# Substitutions in an antibody Fv designed against a HicB family antitoxin

The target was a HicB family antitoxin from a type II toxin-antitoxin system, possibly a single domain of the protein.

Target sequence: MDVRYTVILEPDAGAFNVIVPALPEVATFGKTPEEALAMAREAIQAVLEDRTAHGEEIPPSDVGTARIETVAISLPAA

Starting Fv: VH: QVKLQQSGAEFVKAGASVKLSCKTSGYSFRFQQIHWVKQSPGQGLEWIGEIFPPVDFTNYNQKFKGKATLTVDKSSSTAYMHLNSLTSEDSAVYYCTSLFAGRMSWGQGTTVTVSS VL: DIELTQSPLSLPVSLGDQASISCTSSQSLQRIGRPDLFHWYLQKPGQSPKLLIYTVSRRASGVPDRFSGSGSGTDFTLKISRVEAADLGIYFCSQLLFRSLTFGGGTKLEIK

Here is the predicted structure of the unmutated complex.
Amino acid sequence: MDVRYTVILEPDAGAFNVIVPALPEVATFGKTPEEALAMAREAIQAVLEDRTAHGEEIPPSDVGTARIETVAISLPAA
Amino acid sequence: QVKLQQSGAEFVKAGASVKLSCKTSGYSFRFQQIHWVKQSPGQGLEWIGEIFPPVDFTNYNQKFKGKATLTVDKSSSTAYMHLNSLTSEDSAVYYCTSLFAGRMSWGQGTTVTVSS
Amino acid sequence: DIELTQSPLSLPVSLGDQASISCTSSQSLQRIGRPDLFHWYLQKPGQSPKLLIYTVSRRASGVPDRFSGSGSGTDFTLKISRVEAADLGIYFCSQLLFRSLTFGGGTKLEIK
Repeated sequence: MDVRYTVILEPDAGAFNVIVPALPEVATFGKTPEEALAMAREAIQAVLEDRTAHGEEIPPSDVGTARIETVAISLPAA
Repeated sequence: QVKLQQSGAEFVKAGASVKLSCKTSGYSFRFQQIHWVKQSPGQGLEWIGEIFPPVDFTNYNQKFKGKATLTVDKSSSTAYMHLNSLTSEDSAVYYCTSLFAGRMSWGQGTTVTVSS
Repeated sequence: DIELTQSPLSLPVSLGDQASISCTSSQSLQRIGRPDLFHWYLQKPGQSPKLLIYTVSRRASGVPDRFSGSGSGTDFTLKISRVEAADLGIYFCSQLLFRSLTFGGGTKLEIK
């Protein structure tokens, strides 16, 4: 059974922190966005295994539960 | 469960260097963010730096740049911290820690005593 | 650098009391969708610190449910609903924002 989770990459000190809202204990990173996503896949798997070993709940997929949008705003002078 | 076993106490003269070790077990070493922390007598906890081998990353507290060097041996799942040019101010307990799954696991600490 | 200020520095209690320890950050730790890497530890004499609470409110393995953590932004709290002798020692908070791990100065939980 496949699950899908939102991953947020936060630039920090020359790296990209991995944030997984459904799995707040995930705390990995990479030096590039691609590396950070690779680390995220592995860390998510490890955290789900850890939760299972401790009898903790596996959250449902969070795909389609939130939308990320951008809006353009004009300010009077920068 | 991650376990961290640190090397034994060090009694060294001022000006010398020391290399502390921290052997990990439990989970794969590649998932572990290893941090080093100093605790001086009567002082709090000071972060020295971090090493994360899967992405070849090291990062140091500015205070400890030039004092500490962090390395790893992936084949033995062991992290090392080299402290150079020791002074009495370097006398402390040094901990290694591992961040995994949001949790920090701590080694037992290594006491370094620097004599003048 | 982010500074963490704990309050109180010393907390005398009787066994069975409720205890509350505060940790205040010099700047907000909150980000959109970010889990706060904010932790609580207990250090007993002659021992290394031991994790109690991670990511603000999650209890570490083997930590009883009388320990609870809460907070966001700059203000974080550890509560112990019924203090037992095993809970005595020094409590530290920590955070890992901007790839910089910092610790609070400690709160000693001790018998009145």

The site included a helical face bearing M39, E42, A46 and D50, a loop running from P24 to K31, and strand residues including E10, D12, N17 and I19. Binder residues are marked VH or VL, unmarked residues belong to the target, and numbering is sequential along each chain. All structures and binding outcomes were computed predictions, and none was measured experimentally.

## Step 1: VH D to W at position 56; VL R to L at position 34

These substitutions lowered predicted affinity relative to the starting design, which remained the running best. VH D56 had grazed K31, and VL R34 had rested against I19. The variant could not be placed reliably on the target, leaving the cause unresolved.

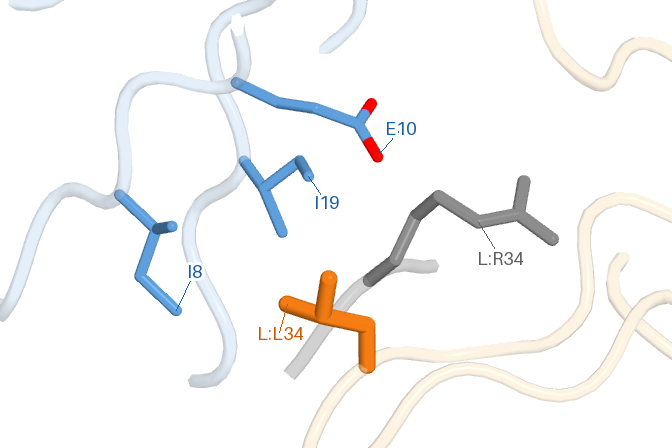
VL R to L at position 34, with the old side chain gray, the new one orange, and target I8, E10 and I19 blue. Here and below, any dashes link polar atoms that lie close in one sampled model; the text follows the consensus of the predictions, so the two can differ.

## Step 2: VH Q to R at position 33, T to I at position 58; VL Q to L at position 30

The effect on predicted binding was roughly neutral, and the substitutions were not kept. VH R33 reproduced the glutamine's hydrogen bond to the A27 backbone and its packing on F29, suggesting that either long polar side chain could serve. The other two positions made no steady contact before or after. New packing of VH L99 on A27 and VL I32 on I8 brought no evident benefit.

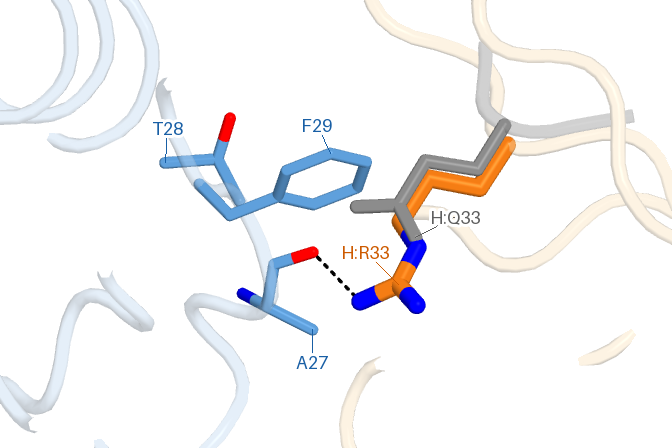
VH Q to R at position 33, with target A27, T28 and F29.

## Step 3: VH Q to R at position 33, T to I at position 58

Carrying only the VH pair, the binder formed a predicted interaction that about matched that of the running best, which was retained. This time the pose was uncertain, so the arginine's contacts with A27 and F29 could not be corroborated.

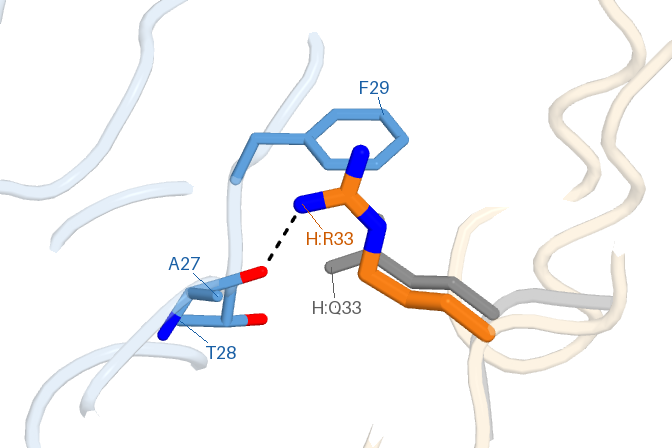
VH Q to R at position 33, beside target A27, T28 and F29.

## Step 4: VH P to A at position 54, F to Y at position 57; VL S to P at position 61

These substitutions raised predicted affinity greatly and were carried forward. VH A54 still lay against M39, and VH Y57 kept an aromatic ring on F29. VL P61 packed against H54, which the serine had only brushed. Elsewhere, VH F31 reached M39, and VH Y27 gained packing and a hydrogen bond with E42 as VH R30 lost its salt bridge there. Removing one proline may have let CDR-H2 settle, while adding another offered H54 a nonpolar surface, but neither contribution was isolated.

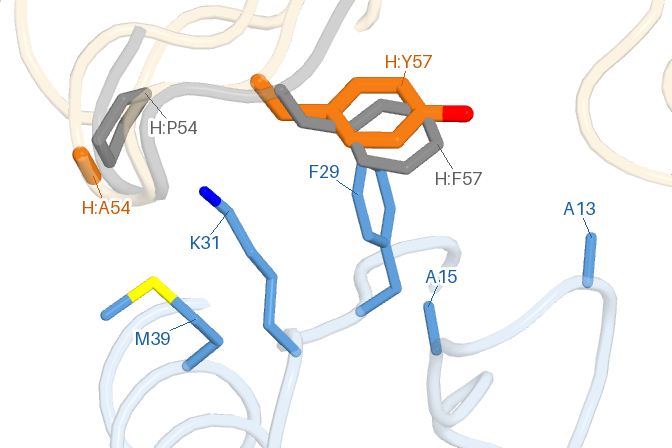
VH F to Y at position 57 and P to A at position 54, with target A13, A15, F29, K31 and M39.

## Step 5: VH Q to E at position 33, F to M at position 52; VL R to Y at position 99

The effect on modelled binding was strongly detrimental, and the set was discarded. All three original residues had touched F29. VH Q33 had also hydrogen-bonded to the A27 backbone, while VL R99 had bonded to N17 and the D12 backbone and formed a salt bridge with D12. No dependable pose emerged, but glutamate lacks glutamine's hydrogen bond donor and tyrosine lacks arginine's charge, so these polar links plausibly suffered.

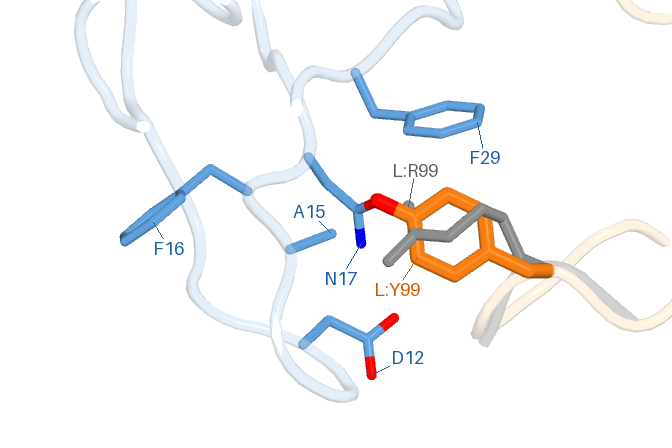
VL R to Y at position 99, laid onto the earlier pose, with target D12, A15, F16, N17 and F29.

## Step 6: VH F to L at position 31; VL R to Q at position 99

With this pair, the predicted interaction was weaker than that of the running best, which stood. VH L31 kept E42 but lost M39, and VL Q99 kept F29 but lost D12 and N17. VH Y27 gave way to VH R30 at E42, and VH A101 left D50. Both replacements may have been too short, and glutamine offered D12 no opposing charge.

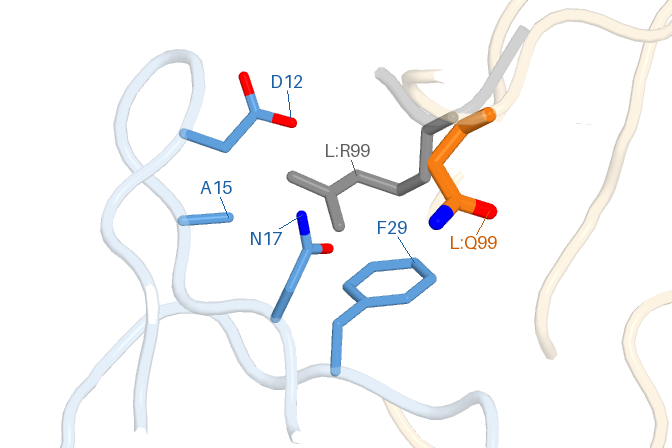
VL R to Q at position 99, with target D12, A15, N17 and F29.

## Step 7: VH R to L at position 103; VL R to N at position 31, T to S at position 55

These substitutions sharply lowered predicted affinity and were dropped. VH R103 had formed a salt bridge with D50, VL R31 had lightly touched E10, and VL T55 had packed against E25. The variant's contacts could not be established, although removing two positive charges facing an acidic surface was a plausible cost.

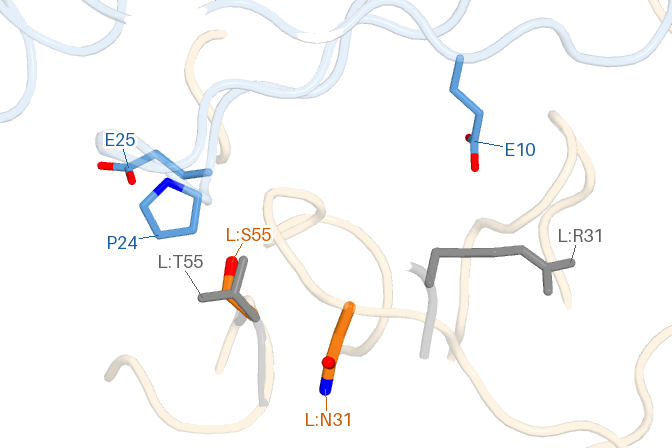
VL R to N at position 31 and T to S at position 55, laid onto the earlier pose, with target E10, P24 and E25.

## Step 8: VH F to N at position 100; VL D to N at position 36

The effect on predicted binding was favorable, and this variant became the running best. VH N100 gave up the phenylalanine's packing on A46, while VL N36 grazed P24 where the aspartate had made no steady contact. Packing also lapsed between VH Y27 and A46, VH Q33 and F29, and VL R34 and I19. The contacts did not explain the gain, though removing a negative charge near an acidic target may have helped.

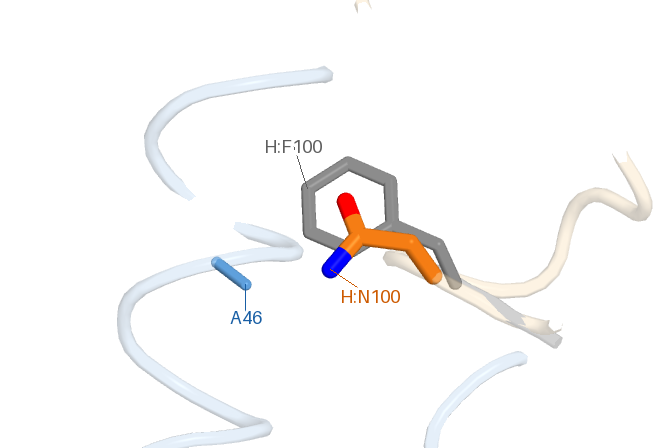
VH F to N at position 100, with target A46.

## Step 9: VH F to D at position 52, A to V at position 101; VL R to F at position 99

Carrying these substitutions, the binder was predicted to bind far more weakly than the running best and was set aside. VH F52 had covered F29 and M39, VH A101 had met A46, V47 and D50, and VL R99 had engaged D12, N17 and F29. The new pose was unresolved. A carboxylate facing a hydrophobic patch and the loss of arginine's polar bonds were both possible causes.

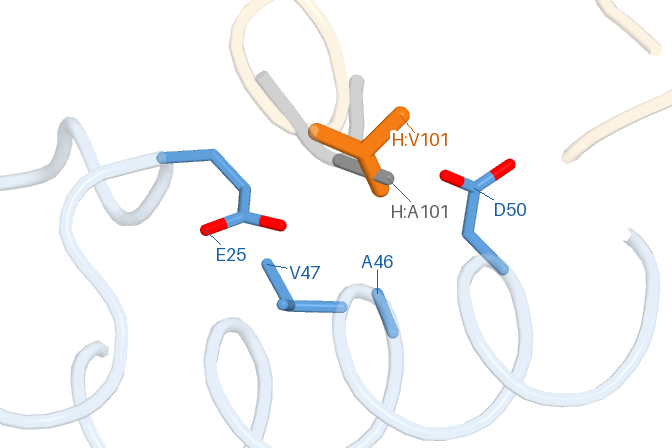
VH A to V at position 101, with target E25, A46, V47 and D50.

## Step 10: VH A to V at position 101; VL G to N at position 33, L to Q at position 37

These substitutions left predicted affinity essentially unchanged and were not adopted. VH V101 retained the alanine's contacts with A46, V47 and D50, suggesting that valine had not driven the preceding loss. VL N33 newly brushed I8 and P21, whereas VL Q37 exchanged packing on E25 and A27 for glancing contacts. Renewed packing of VH Y27 on A46 and VH Q33 on F29 may have offset this.

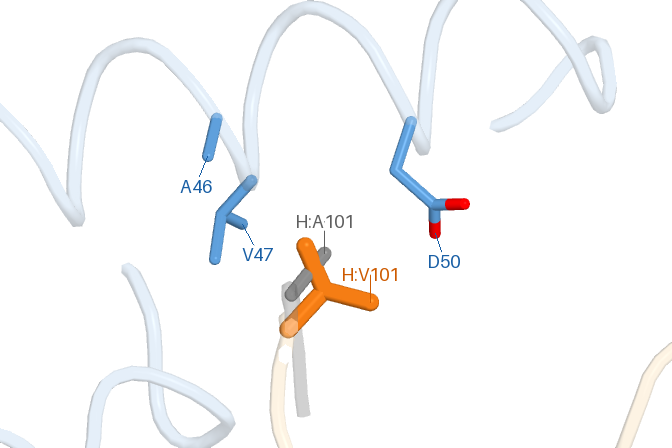
VH A to V at position 101, with target A46, V47 and D50.

## Step 11: VH Q to Y at position 33; VL P to E at position 35

The computed effect on binding was strongly detrimental, so the running best stood. VH Q33 had hydrogen-bonded to the A27 backbone, and VL P35 had lacked a steady partner. Without a trustworthy pose, crowding by tyrosine and repulsion of the added glutamate remained conjectures.

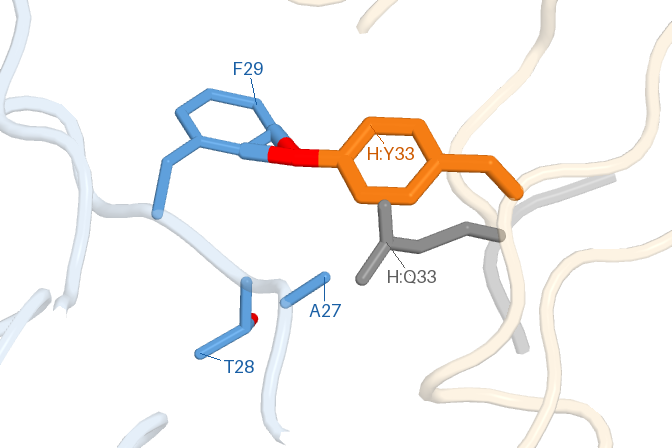
VH Q to Y at position 33, with target A27, T28 and F29.

## Step 12: VH F to L at position 31, G to N at position 102; VL P to Q at position 35

With this set, the modelled interaction was much weaker than that of the running best, which was kept. VH L31 again lost M39. Where glycine had only grazed E25, VH N102 hydrogen-bonded to the P24 and E25 backbones and packed on E25 and A27. VL position 35 stayed unengaged. The pose shifted, separating VH Y27 from E42 and VH D56 from K31, so the added contacts may have come at the expense of the overall fit.

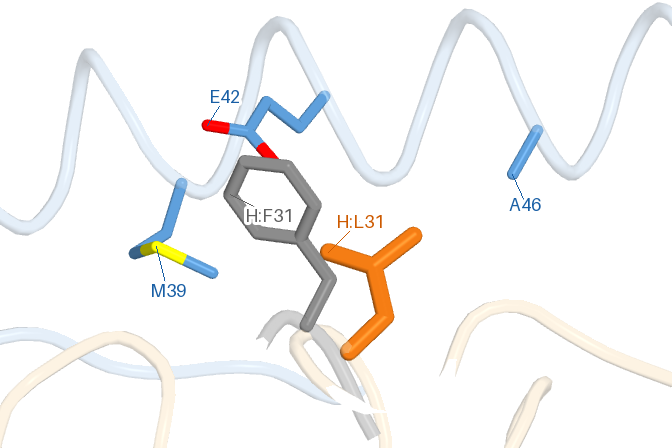
VH F to L at position 31, with target M39, E42 and A46.

## Step 13: VH A to V at position 101; VL I to L at position 32, R to G at position 34

These substitutions raised predicted affinity and were carried forward. VH V101 met A46, V47 and D50 as alanine had, with more nonpolar bulk. VL L32 gained packing on I8, VL G34 gave up only a marginal contact with I19, and VH Q33 regained F29. Because the valine had also appeared in a neutral set, the CDR-L1 changes plausibly contributed, perhaps with glycine's flexibility helping leucine reach the strand.

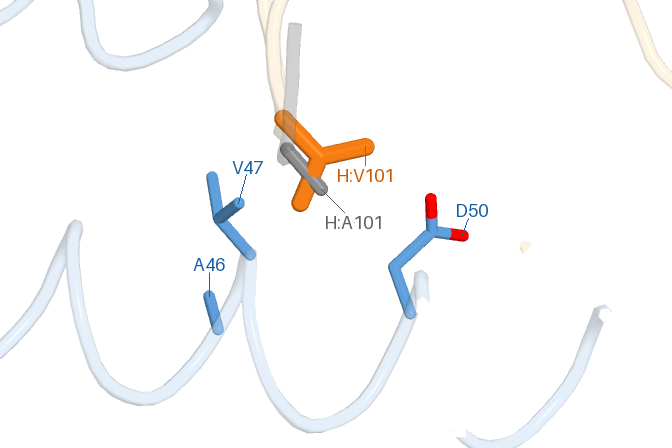
VH A to V at position 101, beside target A46, V47 and D50.

## Step 14: VH F to V at position 31, V to Y at position 101; VL R to M at position 99

The effect on predicted binding was highly unfavorable, and the set was rejected. No reliable pose was obtained. VH V31 may have been too short to span M39 and E42, and VH Y101 too large for valine's place against the helix. VL M99 also lacked the donor groups with which arginine had bonded to N17.

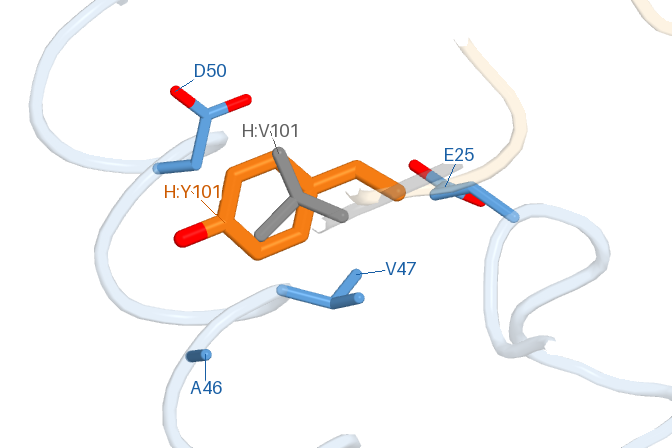
VH V to Y at position 101, with target E25, A46, V47 and D50.

## Step 15: VH V to I at position 101; VL L to Y at position 37, R to H at position 58

Carrying these substitutions, the binder formed a far weaker predicted interaction and did not replace the running best. VH I101 kept valine's contacts, and VL Y37 stayed on A27 while adding a hydrogen bond to the V26 backbone. VL H58 lay against P24, having lost arginine's salt bridges with E25 and E56. That loss probably outweighed any relief of repulsion from R51. VL L32 also left I8, and VL T55 left E25.

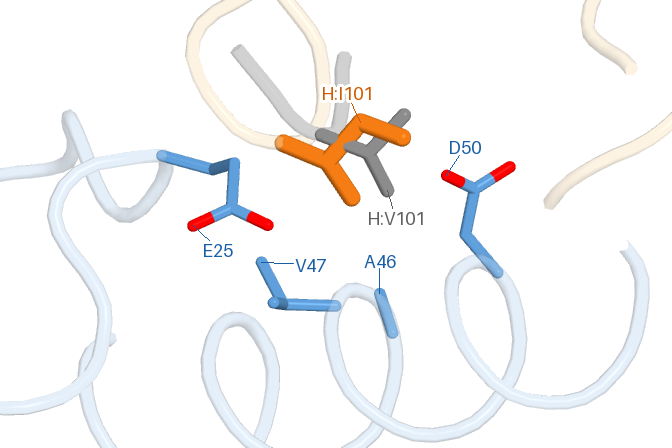
VH V to I at position 101, with target E25, A46, V47 and D50.

## Step 16: VH F to Y at position 31, A to F at position 54

This pair lowered predicted affinity greatly and was discarded. Both positions still touched M39, and VH Y31 kept E42. However, VH Y27 lost its hold on E42, and VL R99 its hydrogen bond to N17. Extra bulk around M39 may have disturbed the wider interface.

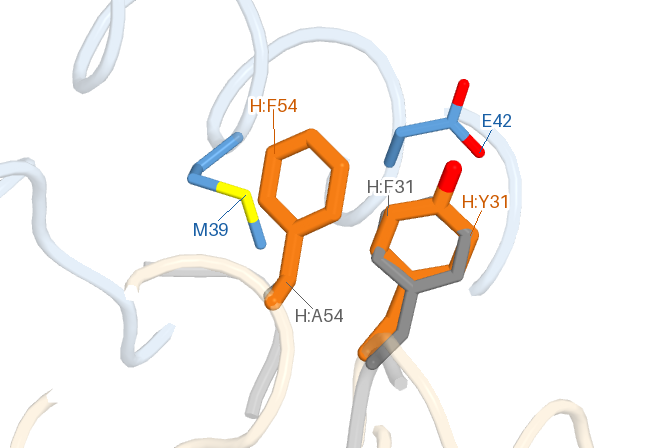
VH F to Y at position 31 and A to F at position 54, with target M39 and E42.

## Step 17: VH V to K at position 101, R to K at position 103; VL P to L at position 35

The effect on modelled binding was strongly detrimental, and the substitutions were not kept. VH K101 formed a salt bridge with D50 but abandoned A46 and V47, while VH K103 lost the arginine's bridge to D50. VL L35 stayed on P24, but VL T55 left E25 and VL P61 left H54. The charge pair had apparently just moved, at the cost of nonpolar packing.

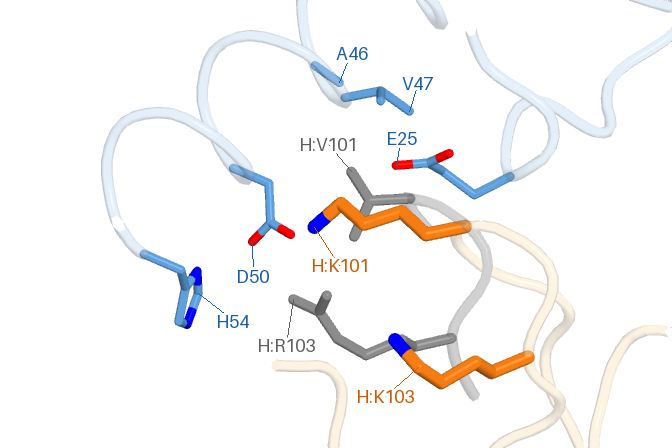
VH V to K at position 101 and R to K at position 103, with target E25, A46, V47, D50 and H54.

## The final design and the target's preferences

The best design arose at step 13 and included the substitutions from steps 4 and 8. It was predicted to bind far better than the start, with moderate confidence in its interface.

Final Fv: VH: QVKLQQSGAEFVKAGASVKLSCKTSGYSFRFQQIHWVKQSPGQGLEWIGEIFPAVDYTNYNQKFKGKATLTVDKSSSTAYMHLNSLTSEDSAVYYCTSLNVGRMSWGQGTTVTVSS VL: DIELTQSPLSLPVSLGDQASISCTSSQSLQRLGGPNLFHWYLQKPGQSPKLLIYTVSRRAPGVPDRFSGSGSGTDFTLKISRVEAADLGIYFCSQLLFRSLTFGGGTKLEIK

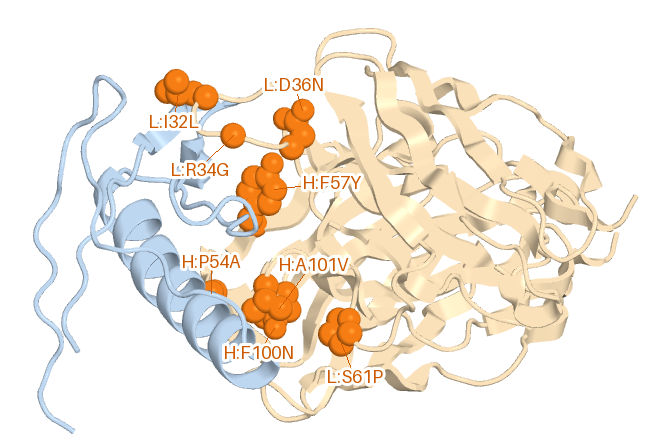
The final complex, with the target pale blue, the binder pale orange, and side chains differing from the start as orange spheres.

Because substitutions came in groups, preferences at single positions remained inferences. The predictions favored hydrophobic cover over F29 and M39, supplied by aromatic VH F31, VH F52 and VH Y57 alongside small VH A54 and VH V55. They also favored compact VH V101 against A46 and V47, with nonpolar VL L32 on I8 and VL P61 on H54.

Around this packing, the favored designs placed arginines opposite acidic or polar residues: VH R103 at D50, VL R58 at E25 and E56, VL R31 at E10, and VL R99 at N17. VH Y27 and VH Q33 supplied hydrogen bonds to E42 and the A27 backbone. The predictions disfavored sets that replaced those arginines, VH F31 or VH F52, or that introduced glutamate or tyrosine at VH position 33, a bulky ring at VH position 54, or side chains larger than valine at VH position 101.